The starting design was an antibody Fv modelled against the AlpA family phage regulatory protein of Entomobacter blattae.

Target: MPRMTTRPKAHKSESDKEKPGPLKISKELSSTRLLSIKELQEDMAISRFTIWRMIREGKFPPPVHLSGKTRRWPAHVYEEWKNSLKV

Starting design: VH: QVQLVQSGAEVRKPGASVTVSCKTSGYTFTAYPIVWVRQAPGQGLEWMGVIFMSLGSAYFAQKFKGRVTLTRDTSTSTVFMELSSLRSDDTAIYYCARQDLFLQRGAIFPLFRFWGQGTLVTVSS VL: DIVMTQSPLSLPVTPGEAASISCRSSQSLVDSDGINFLDWYLQKPGQSPQLLIYLASKRYTGVPHRFSGSGSGTEFTLKISRVEAEDVGVYYCMQSLSRPTFGQGTKVEIK

Co-folded model of the target and the binder:
Amino acid sequence: MPRMTTRPKAHKSESDKEKPGPLKISKELSSTRLLSIKELQEDMAISRFTIWRMIREGKFPPPVHLSGKTRRWPAHVYEEWKNSLKV
Amino acid sequence: QVQLVQSGAEVRKPGASVTVSCKTSGYTFTAYPIVWVRQAPGQGLEWMGVIFMSLGSAYFAQKFKGRVTLTRDTSTSTVFMELSSLRSDDTAIYYCARQDLFLQRGAIFPLFRFWGQGTLVTVSS
Amino acid sequence: DIVMTQSPLSLPVTPGEAASISCRSSQSLVDSDGINFLDWYLQKPGQSPQLLIYLASKRYTGVPHRFSGSGSGTEFTLKISRVEAEDVGVYYCMQSLSRPTFGQGTKVEIK
């Protein structure tokens, strides 16, 4: 068993305040289906550019951020948004 | 009867922060986002940002990023807008409004049918 | 952002006469389906804004028929056929094609 030089205690990045860190996965989020942008594109038959434009325009909820650059939408959030649209 | 009732007028010094609340009633709180709009004296209306209630996720106009925070308390059906690092040109009436999204012929657009009464925030030395 | 420009900024009117307010956008507000994303709001003295007209010409529920909206693309008009005392206030156009932006407002008052 290699006794590696242990890394020094991990320090938080000095600049963590400059970008949002990963969102904590709550019990509610872990019990719900998380949709990818590809799944949203397929379900709505629109491009990812349109989805991001709707977010910037305040017309569509921003995703939760998992680790890294992974973006997901809880299925219930997306369904609530679709059900809120009025004709 | 949908109502949005805002907290009272605030006076602050430059560099401080202010929080305005918007308590909602008469509808399902989580079904509609809340938008914040402000109106400086003698000026028009300016969109600040939106909060979606299910997760409290928000999006802001670029000019307010880093200074505005939107939060909500589902148990009291209340939204909070905090503006930090206040400047004298932040003096304005701040409104909350419910965002009703409509879909017509594939287009999605908001209407603002219900507004709070407005909250005057005065920033002066 | 789409810039909205209103004229006039001040509009004194005699009760019973017509009023006309113009709104111009820096970009076309009509989409590929011919829908114009232009709304009109009225802010009466001491009150919050209230919706009057949406999608350029559609009257919101309860809005008197003396209010009418017209226009397409970059130029829009709100008309009040016979102004009443309760119509005083500031009128705003707003575009909803993108992130909402408002005109500077037109103050309508009785002279």
């Amino acid at each position: 068993m290699p006794r590696m030089t242990t890394r020094p205690k991990a320090h938080k990045s000095e600049s963590d305040k400059e970008k949002p860190g990963p969102l904590k996965i709550s019990k509610e989020l872990s019990s719900t289906r998380l949709l990818s942008i590809k799944e949203l594109q397929e379900d709505m038959a629109i491009s990812r550019f349109t989805i991001w434009r709707m977010i910037r325009e305040g017309k569509f909820p921003p995703p939760v951020h998992l680790s890294g650059k992974t973006r997901r939408w809880p299925a219930h959030v997306y369904e609530e948004w679709k059900n809120s649209l009025k004709v | 009867q949908v109502q949005l009732v805002q907290s009272g007028a605030e006076v602050r010094k430059p560099g401080a922060s202010v929080t305005v609340s918007c308590k909602t009633s008469g509808y399902t709180f989580t079904a509609y986002p809340i938008v914040w709009v402000r109106q400086a004296p003698g000026q028009g209306l300016e969109w600040m940002g939106v909060i979606f209630m299910s997760l409290g996720s928000a999006y802001f106009a670029q000019k307010f990023k880093g200074r505005v925070t939107l939060t909500r308390d589902t148990s009291t059906s209340t939204v909070f807008m905090e503006l930090s690092s206040l400047r004298s040109d932040d003096t304005a009436i701040y409104y909350c409004a419910r965002q009703d999204l409509f879909l017509q012929r594939g287009a999605i657009f908001p209407l603002f049918r219900f507004w709070g009464q407005g909250t005057l925030v005065t920033v002066s030395s | 952002d789409i810039v909205m420009t209103q004229s006039p900024l001040s509009l004194p009117v005699t009760p019973g006469e017509a009023a006309s307010i113009s709104c111009r956008s820096s970009q076309s507000l009509v989409d590929s389906d011919g829908i114009n994303f232009l709304d009109w709001y009225l802010q009466k003295p001491g009150q919050s804004p209230q919706l009057l007209i949406y999608l350029a010409s559609k009257r919101y529920t309860g809005v008197p028929h003396r209010f009418s909206g017209s226009g397409s693309g970059t130029e829009f008009t709100l008309k009040i056929s016979r102004v009443e005392a309760e119509d005083v206030g500031v009128y705003y156009c707003m575009q909803s094609l993108s992130r909402p932006t408002f005109g500077q407002g037109t103050k309508v008052e009785i002279k």

Nothing was measured in a laboratory: structures were predicted, and each effect was judged from a computed score. Numbering runs sequentially along each chain, not by an antibody scheme. Binder residues are marked VH or VL, and unmarked residues belong to the target.

In CDR-H2, VH F52 lay against target loop residues F60, P61 and P62, with VH L55 and VH Y59 covering nearby surfaces. CDR-H3 ran along the target's C-terminal tail, pairing with the backbone of K86. The backbones of VH I108, VL S96 and VL L97 formed hydrogen bonds to K59. This design was the first baseline.

## Candidate 1

The first mutations were VH S54F + VH L103Y. The serine had hydrogen-bonded to E80, while the leucine had touched L85 and paired backbones with K86.

The predicted effect was strongly negative. No reliable binding arrangement emerged, so new contacts could not be assigned. Phenylalanine cannot replace serine's side-chain hydrogen bond, and either new ring may have crowded the interface.

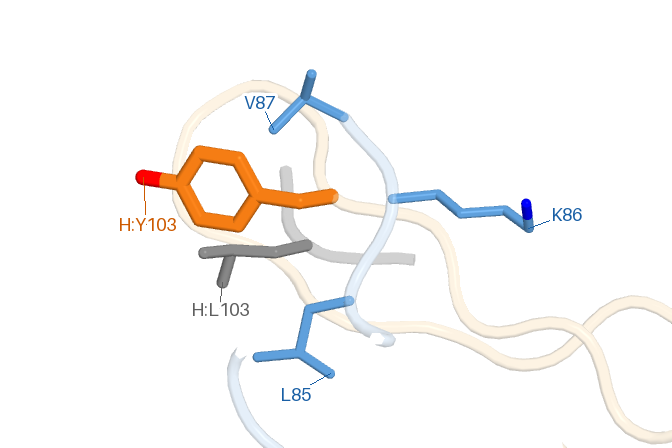
VH L103Y is overlaid on the baseline pose near L85, K86 and V87, with the old side chain gray, the new one orange and the target blue. The close-ups each come from a single predicted structure, whose polar contacts are dashed; the discussion ignores those that don't recur across predictions.

## Candidate 2

VH D100Q + VH F102Y changed two CDR-H3 residues that had rested against K86.

This candidate came out ahead in the prediction and became the baseline. Both new residues still touched K86, and VH Q100 added a hydrogen bond to the S84 backbone. Elsewhere, VH W47 met G58, VH Y32 lost its contacts with K86, and the positive VH R98 no longer sat near that lysine. The added bond and reduced repulsion may have helped, though neither mutation was tested alone.

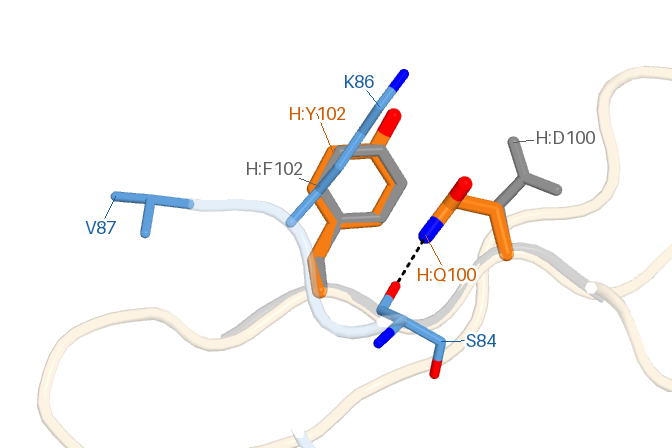
VH D100Q + VH F102Y is shown with target S84, K86 and V87.

## Candidate 3

VH Q100T + VH Y102F altered the same positions, where both residues had contacted K86 and the glutamine had bonded to S84.

The pair was predicted to weaken binding. Contact with K86 survived, but the S84 bond disappeared and the binder shifted on the target. Threonine was probably too short to make that bond, although losing the tyrosine hydroxyl may also have mattered.

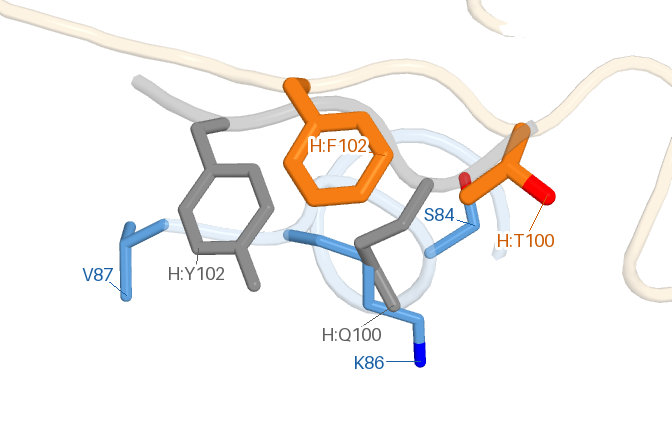
VH Q100T + VH Y102F appears beside target S84, K86 and V87.

## Candidate 4

In CDR-H2, VH S57I + VH A58I replaced a serine lying against P62 and an alanine that only grazed it.

By the score, the result was far inferior. The isoleucines made much the same contacts, leaving the drop unexplained. Two adjacent beta-branched residues might have strained the loop.

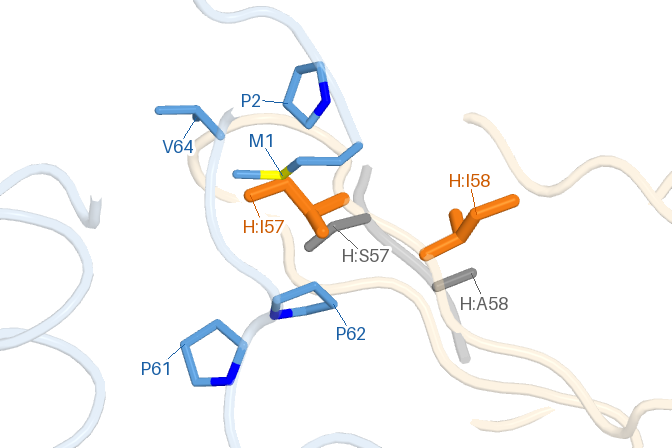
VH S57I + VH A58I is drawn with target M1, P2, P61, P62 and V64.

## Candidate 5

VH L55A + VL R99P involved both chains. The leucine had covered P74 and V77, and the arginine had leaned on E57.

The candidate came out far behind in the prediction. VH A55 left P74 and scarcely reached V77, and VH W47 lost G58, while VL P99 still touched E57. Reduced hydrophobic packing was a likely cause, but proline could also have distorted CDR-L3.

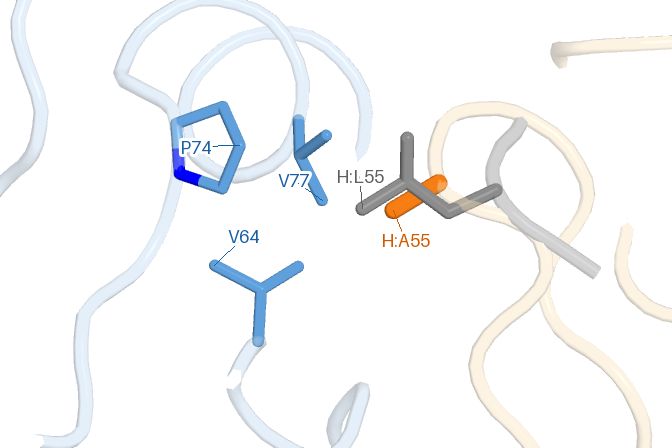
VH L55A is shown near target V64, P74 and V77.

## Candidate 6

Next came VH F52W + VH Q104R. The phenylalanine had lain across F60, P61 and P62, whereas the glutamine had made no lasting target contact.

The predicted effect was positive, and both mutations entered the baseline. VH W52 kept the earlier contacts and extended to K59 and W81, while VH R104 merely brushed V87. The broader indole ring plausibly filled this proline-rich, aromatic surface better, although its contribution could not be separated from the arginine's.

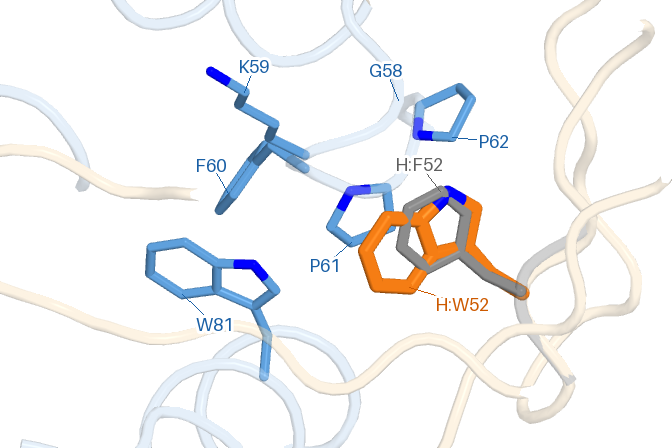
VH F52W appears with target G58, K59, F60, P61, P62 and W81.

## Candidate 7

VH A31S + VH Q100Y replaced an alanine at the fringe of S84 and the glutamine that had bonded to the S84 backbone and touched K86.

The combination was predicted to be damaging. VH S31 remained peripheral, and VH Y100 touched K86 without bonding to S84. VL R99 also lost E57. As with threonine, the result suggested that glutamine's flexible amide offered something packing alone did not.

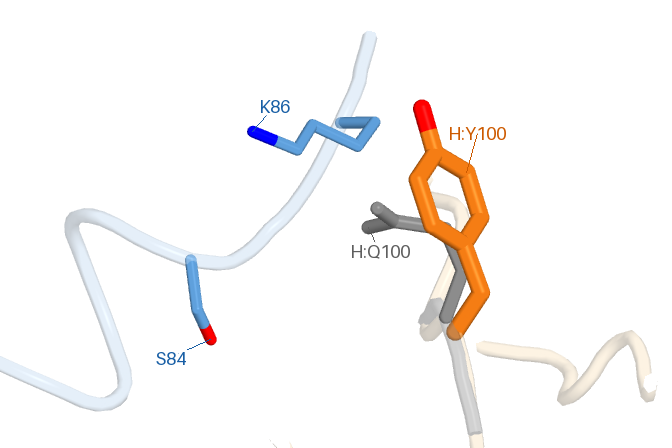
VH Q100Y is drawn beside target S84 and K86.

## Candidate 8

VH F109Y + VH R113L changed a phenylalanine that had skimmed K59 and an arginine whose positive charge had sat near K86.

The prediction was essentially unchanged, so the baseline stayed. VH Y109 still only skimmed K59, and VH L113 made no persistent contact. Removing the like charge brought no evident gain, suggesting that any repulsion had been mild.

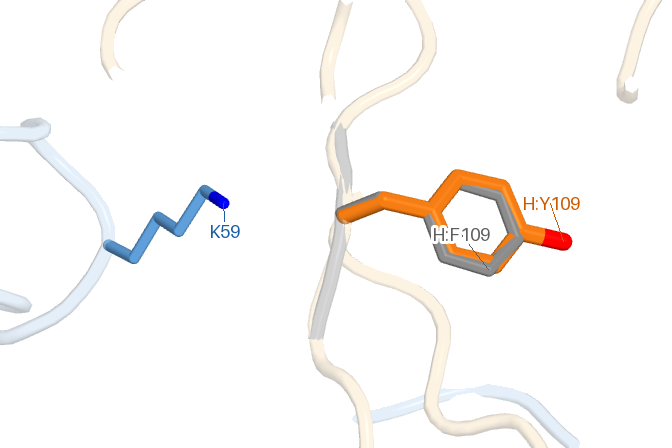
VH F109Y is shown near target K59, with the old binder overlaid on the new pose.

## Candidate 9

VH F109Y + VL L97I altered two neighbors of K59. The phenylalanine had touched it lightly, and the leucine had hydrogen-bonded to it through its backbone.

These mutations were predicted to be tolerated, but gave no clear gain and were not carried forward. Both contacts persisted. A backbone bond can survive a side-chain swap if the loop keeps its shape, as it apparently did here.

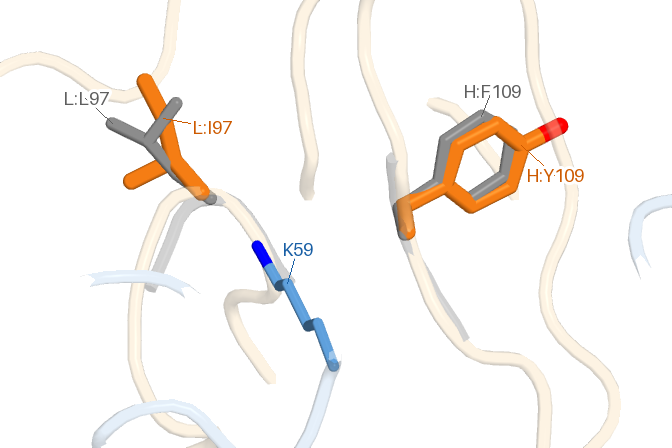
VH F109Y + VL L97I appears with target K59.

## Candidate 10

VH R104H + VH F109L replaced residues with only glancing contacts, to V87 and K59 respectively.

This design was inferior by the score. Neither new residue held a target contact. In addition, VH I108 lost L85, VL L97 lost its bond to K59, and VL R99 lost E57. Since tyrosine had been tolerated at VH 109, an aromatic ring there may have supported the surrounding loops, though the histidine could share responsibility.

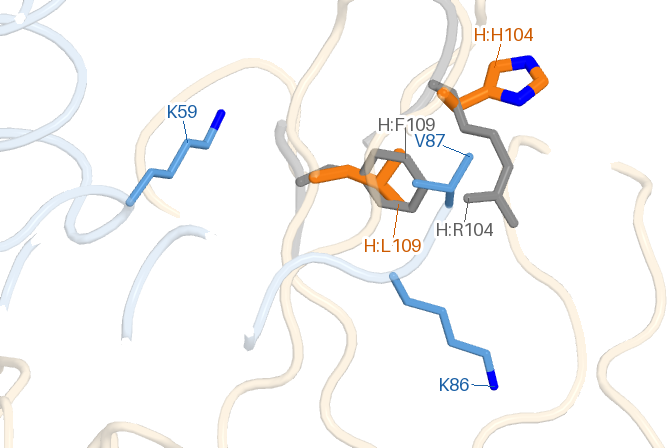
VH R104H + VH F109L is drawn with target K59, K86 and V87.

## Candidate 11

In VH W52Y + VL R99N, the outgoing tryptophan had spanned K59 through P62 and W81, and the arginine had contacted E57.

Binding was predicted to weaken greatly. The pose moved, and VH Y52 hydrogen-bonded to the backbones of G58, K59 and F60. It still covered F60 through P62 but no longer packed against K59 or W81, while VL N99 hardly reached E57. The new hydrogen bonds apparently could not offset the packing lost at the two sites.

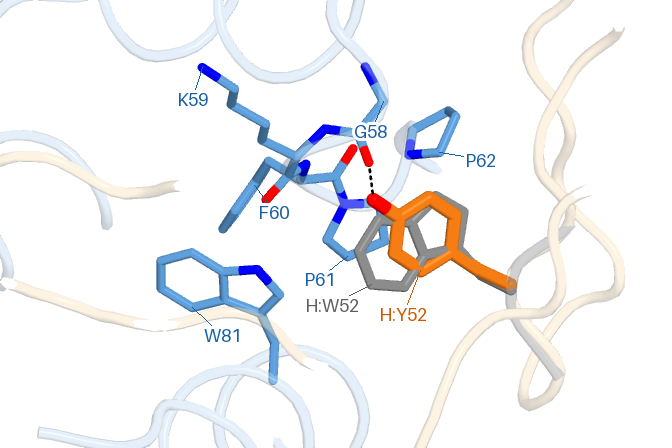
VH W52Y is shown among target G58, K59, F60, P61, P62 and W81.

## Candidate 12

VH S57D + VH L101V changed the serine against P62 and a leucine that had touched K59 and L85 while pairing backbones with K86.

The prediction put this candidate far behind, with no trustworthy pose. Aspartate may have been ill suited to a nonpolar proline surface, and the shorter valine may have failed to bridge K59 and L85.

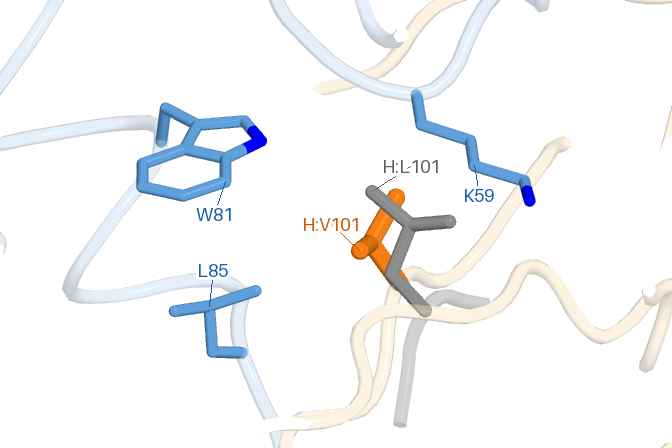
VH L101V appears near target K59, W81 and L85.

## Candidate 13

VH W52L + VH L101W exchanged residue types between two sites. The tryptophan had covered K59 through P62 and W81, and the leucine had engaged K59, L85 and the K86 backbone.

The exchange was predicted to be severely damaging, and the binder could not be placed with confidence. Leucine probably underfilled the broad site, while tryptophan may have overfilled the other.

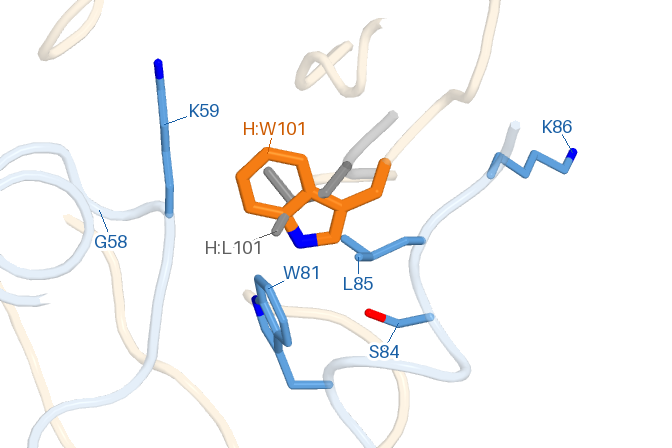
VH L101W is overlaid on the baseline pose with target G58, K59, W81, S84, L85 and K86.

## Candidate 14

VH L55D + VH Y102W replaced the leucine on P74 and V77 and the tyrosine alongside K86.

The predicted effect was negative. VH D55 kept V77 but lost P74, VH W102 still met K86, and VH I108 lost L85. Both alanine and aspartate at VH 55 had now given up P74, suggesting a preference for a larger nonpolar side chain, although neither was tested alone.

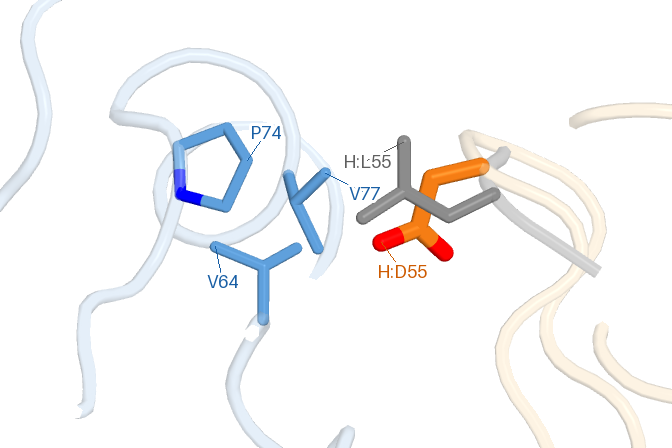
VH L55D is drawn with target V64, P74 and V77.

## Candidate 15

VH Y59Q + VH Y102D replaced two tyrosines, the first resting on I55 and R56 and the second on K86.

The score marked this candidate as far inferior. VH Q59 bonded to the I55 backbone and touched P62 in place of the earlier packing. VH D102 touched K86 with no salt bridge evident, and VL R99 lost E57. Smaller polar groups seemingly could not substitute for one or both aromatic rings.

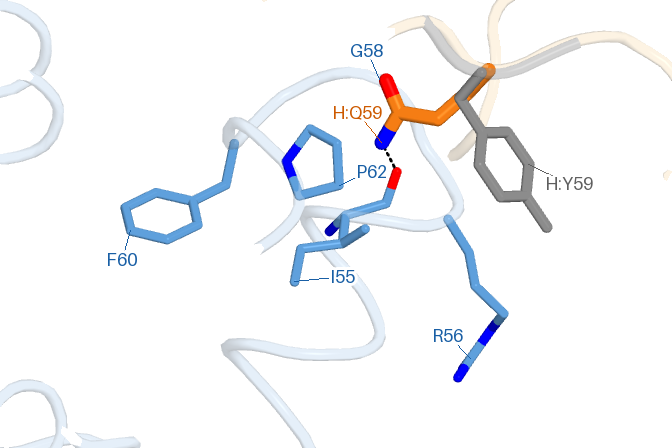
VH Y59Q is shown with target I55, R56, G58, F60 and P62, with the old binder overlaid on the new pose.

## The final design

Candidate 6 was the best overall, carrying VH F52W + VH D100Q + VH F102Y + VH Q104R. It came out far ahead of the start in the prediction, with a confidently modelled interface.

Final design: VH: QVQLVQSGAEVRKPGASVTVSCKTSGYTFTAYPIVWVRQAPGQGLEWMGVIWMSLGSAYFAQKFKGRVTLTRDTSTSTVFMELSSLRSDDTAIYYCARQQLYLRRGAIFPLFRFWGQGTLVTVSS VL: DIVMTQSPLSLPVTPGEAASISCRSSQSLVDSDGINFLDWYLQKPGQSPQLLIYLASKRYTGVPHRFSGSGSGTEFTLKISRVEAEDVGVYYCMQSLSRPTFGQGTKVEIK

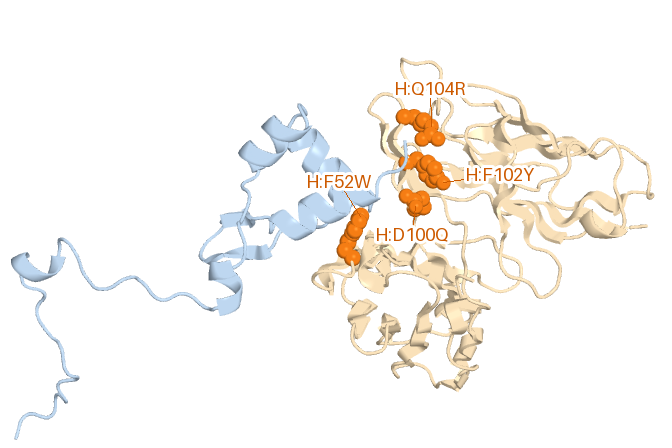
The whole final complex is shown with the target pale blue, the binder pale orange and side chains differing from the start as orange spheres.

The predictions favored a binder that covered the target's K59 to P62 loop while holding its C-terminal tail. In CDR-H2, that meant a broad tryptophan at VH 52, a nonpolar leucine at VH 55 and an aromatic tyrosine at VH 59. Small serines remained at VH 54, bonding to H76 and E80, and at VH 57, against P62.

Along the tail, they favored glutamine at VH 100 to reach S84, tyrosine at VH 102 beside K86, and leucines at VH 101 and VH 103 to touch L85 and pair with the K86 backbone. VH Q99 bonded to G58, VH I108 and CDR-L3 held K59 through their backbones, and VL S98 and VL R99 lay against E57. Either phenylalanine or tyrosine suited VH 109.

The predictions disfavored enlarging the small CDR-H2 residues, resizing VH L101, placing aspartate against nonpolar patches, and trading aromatic packing for hydrogen bonds. Because every mutation was tested with a partner, these preferences remained inferences about individual positions.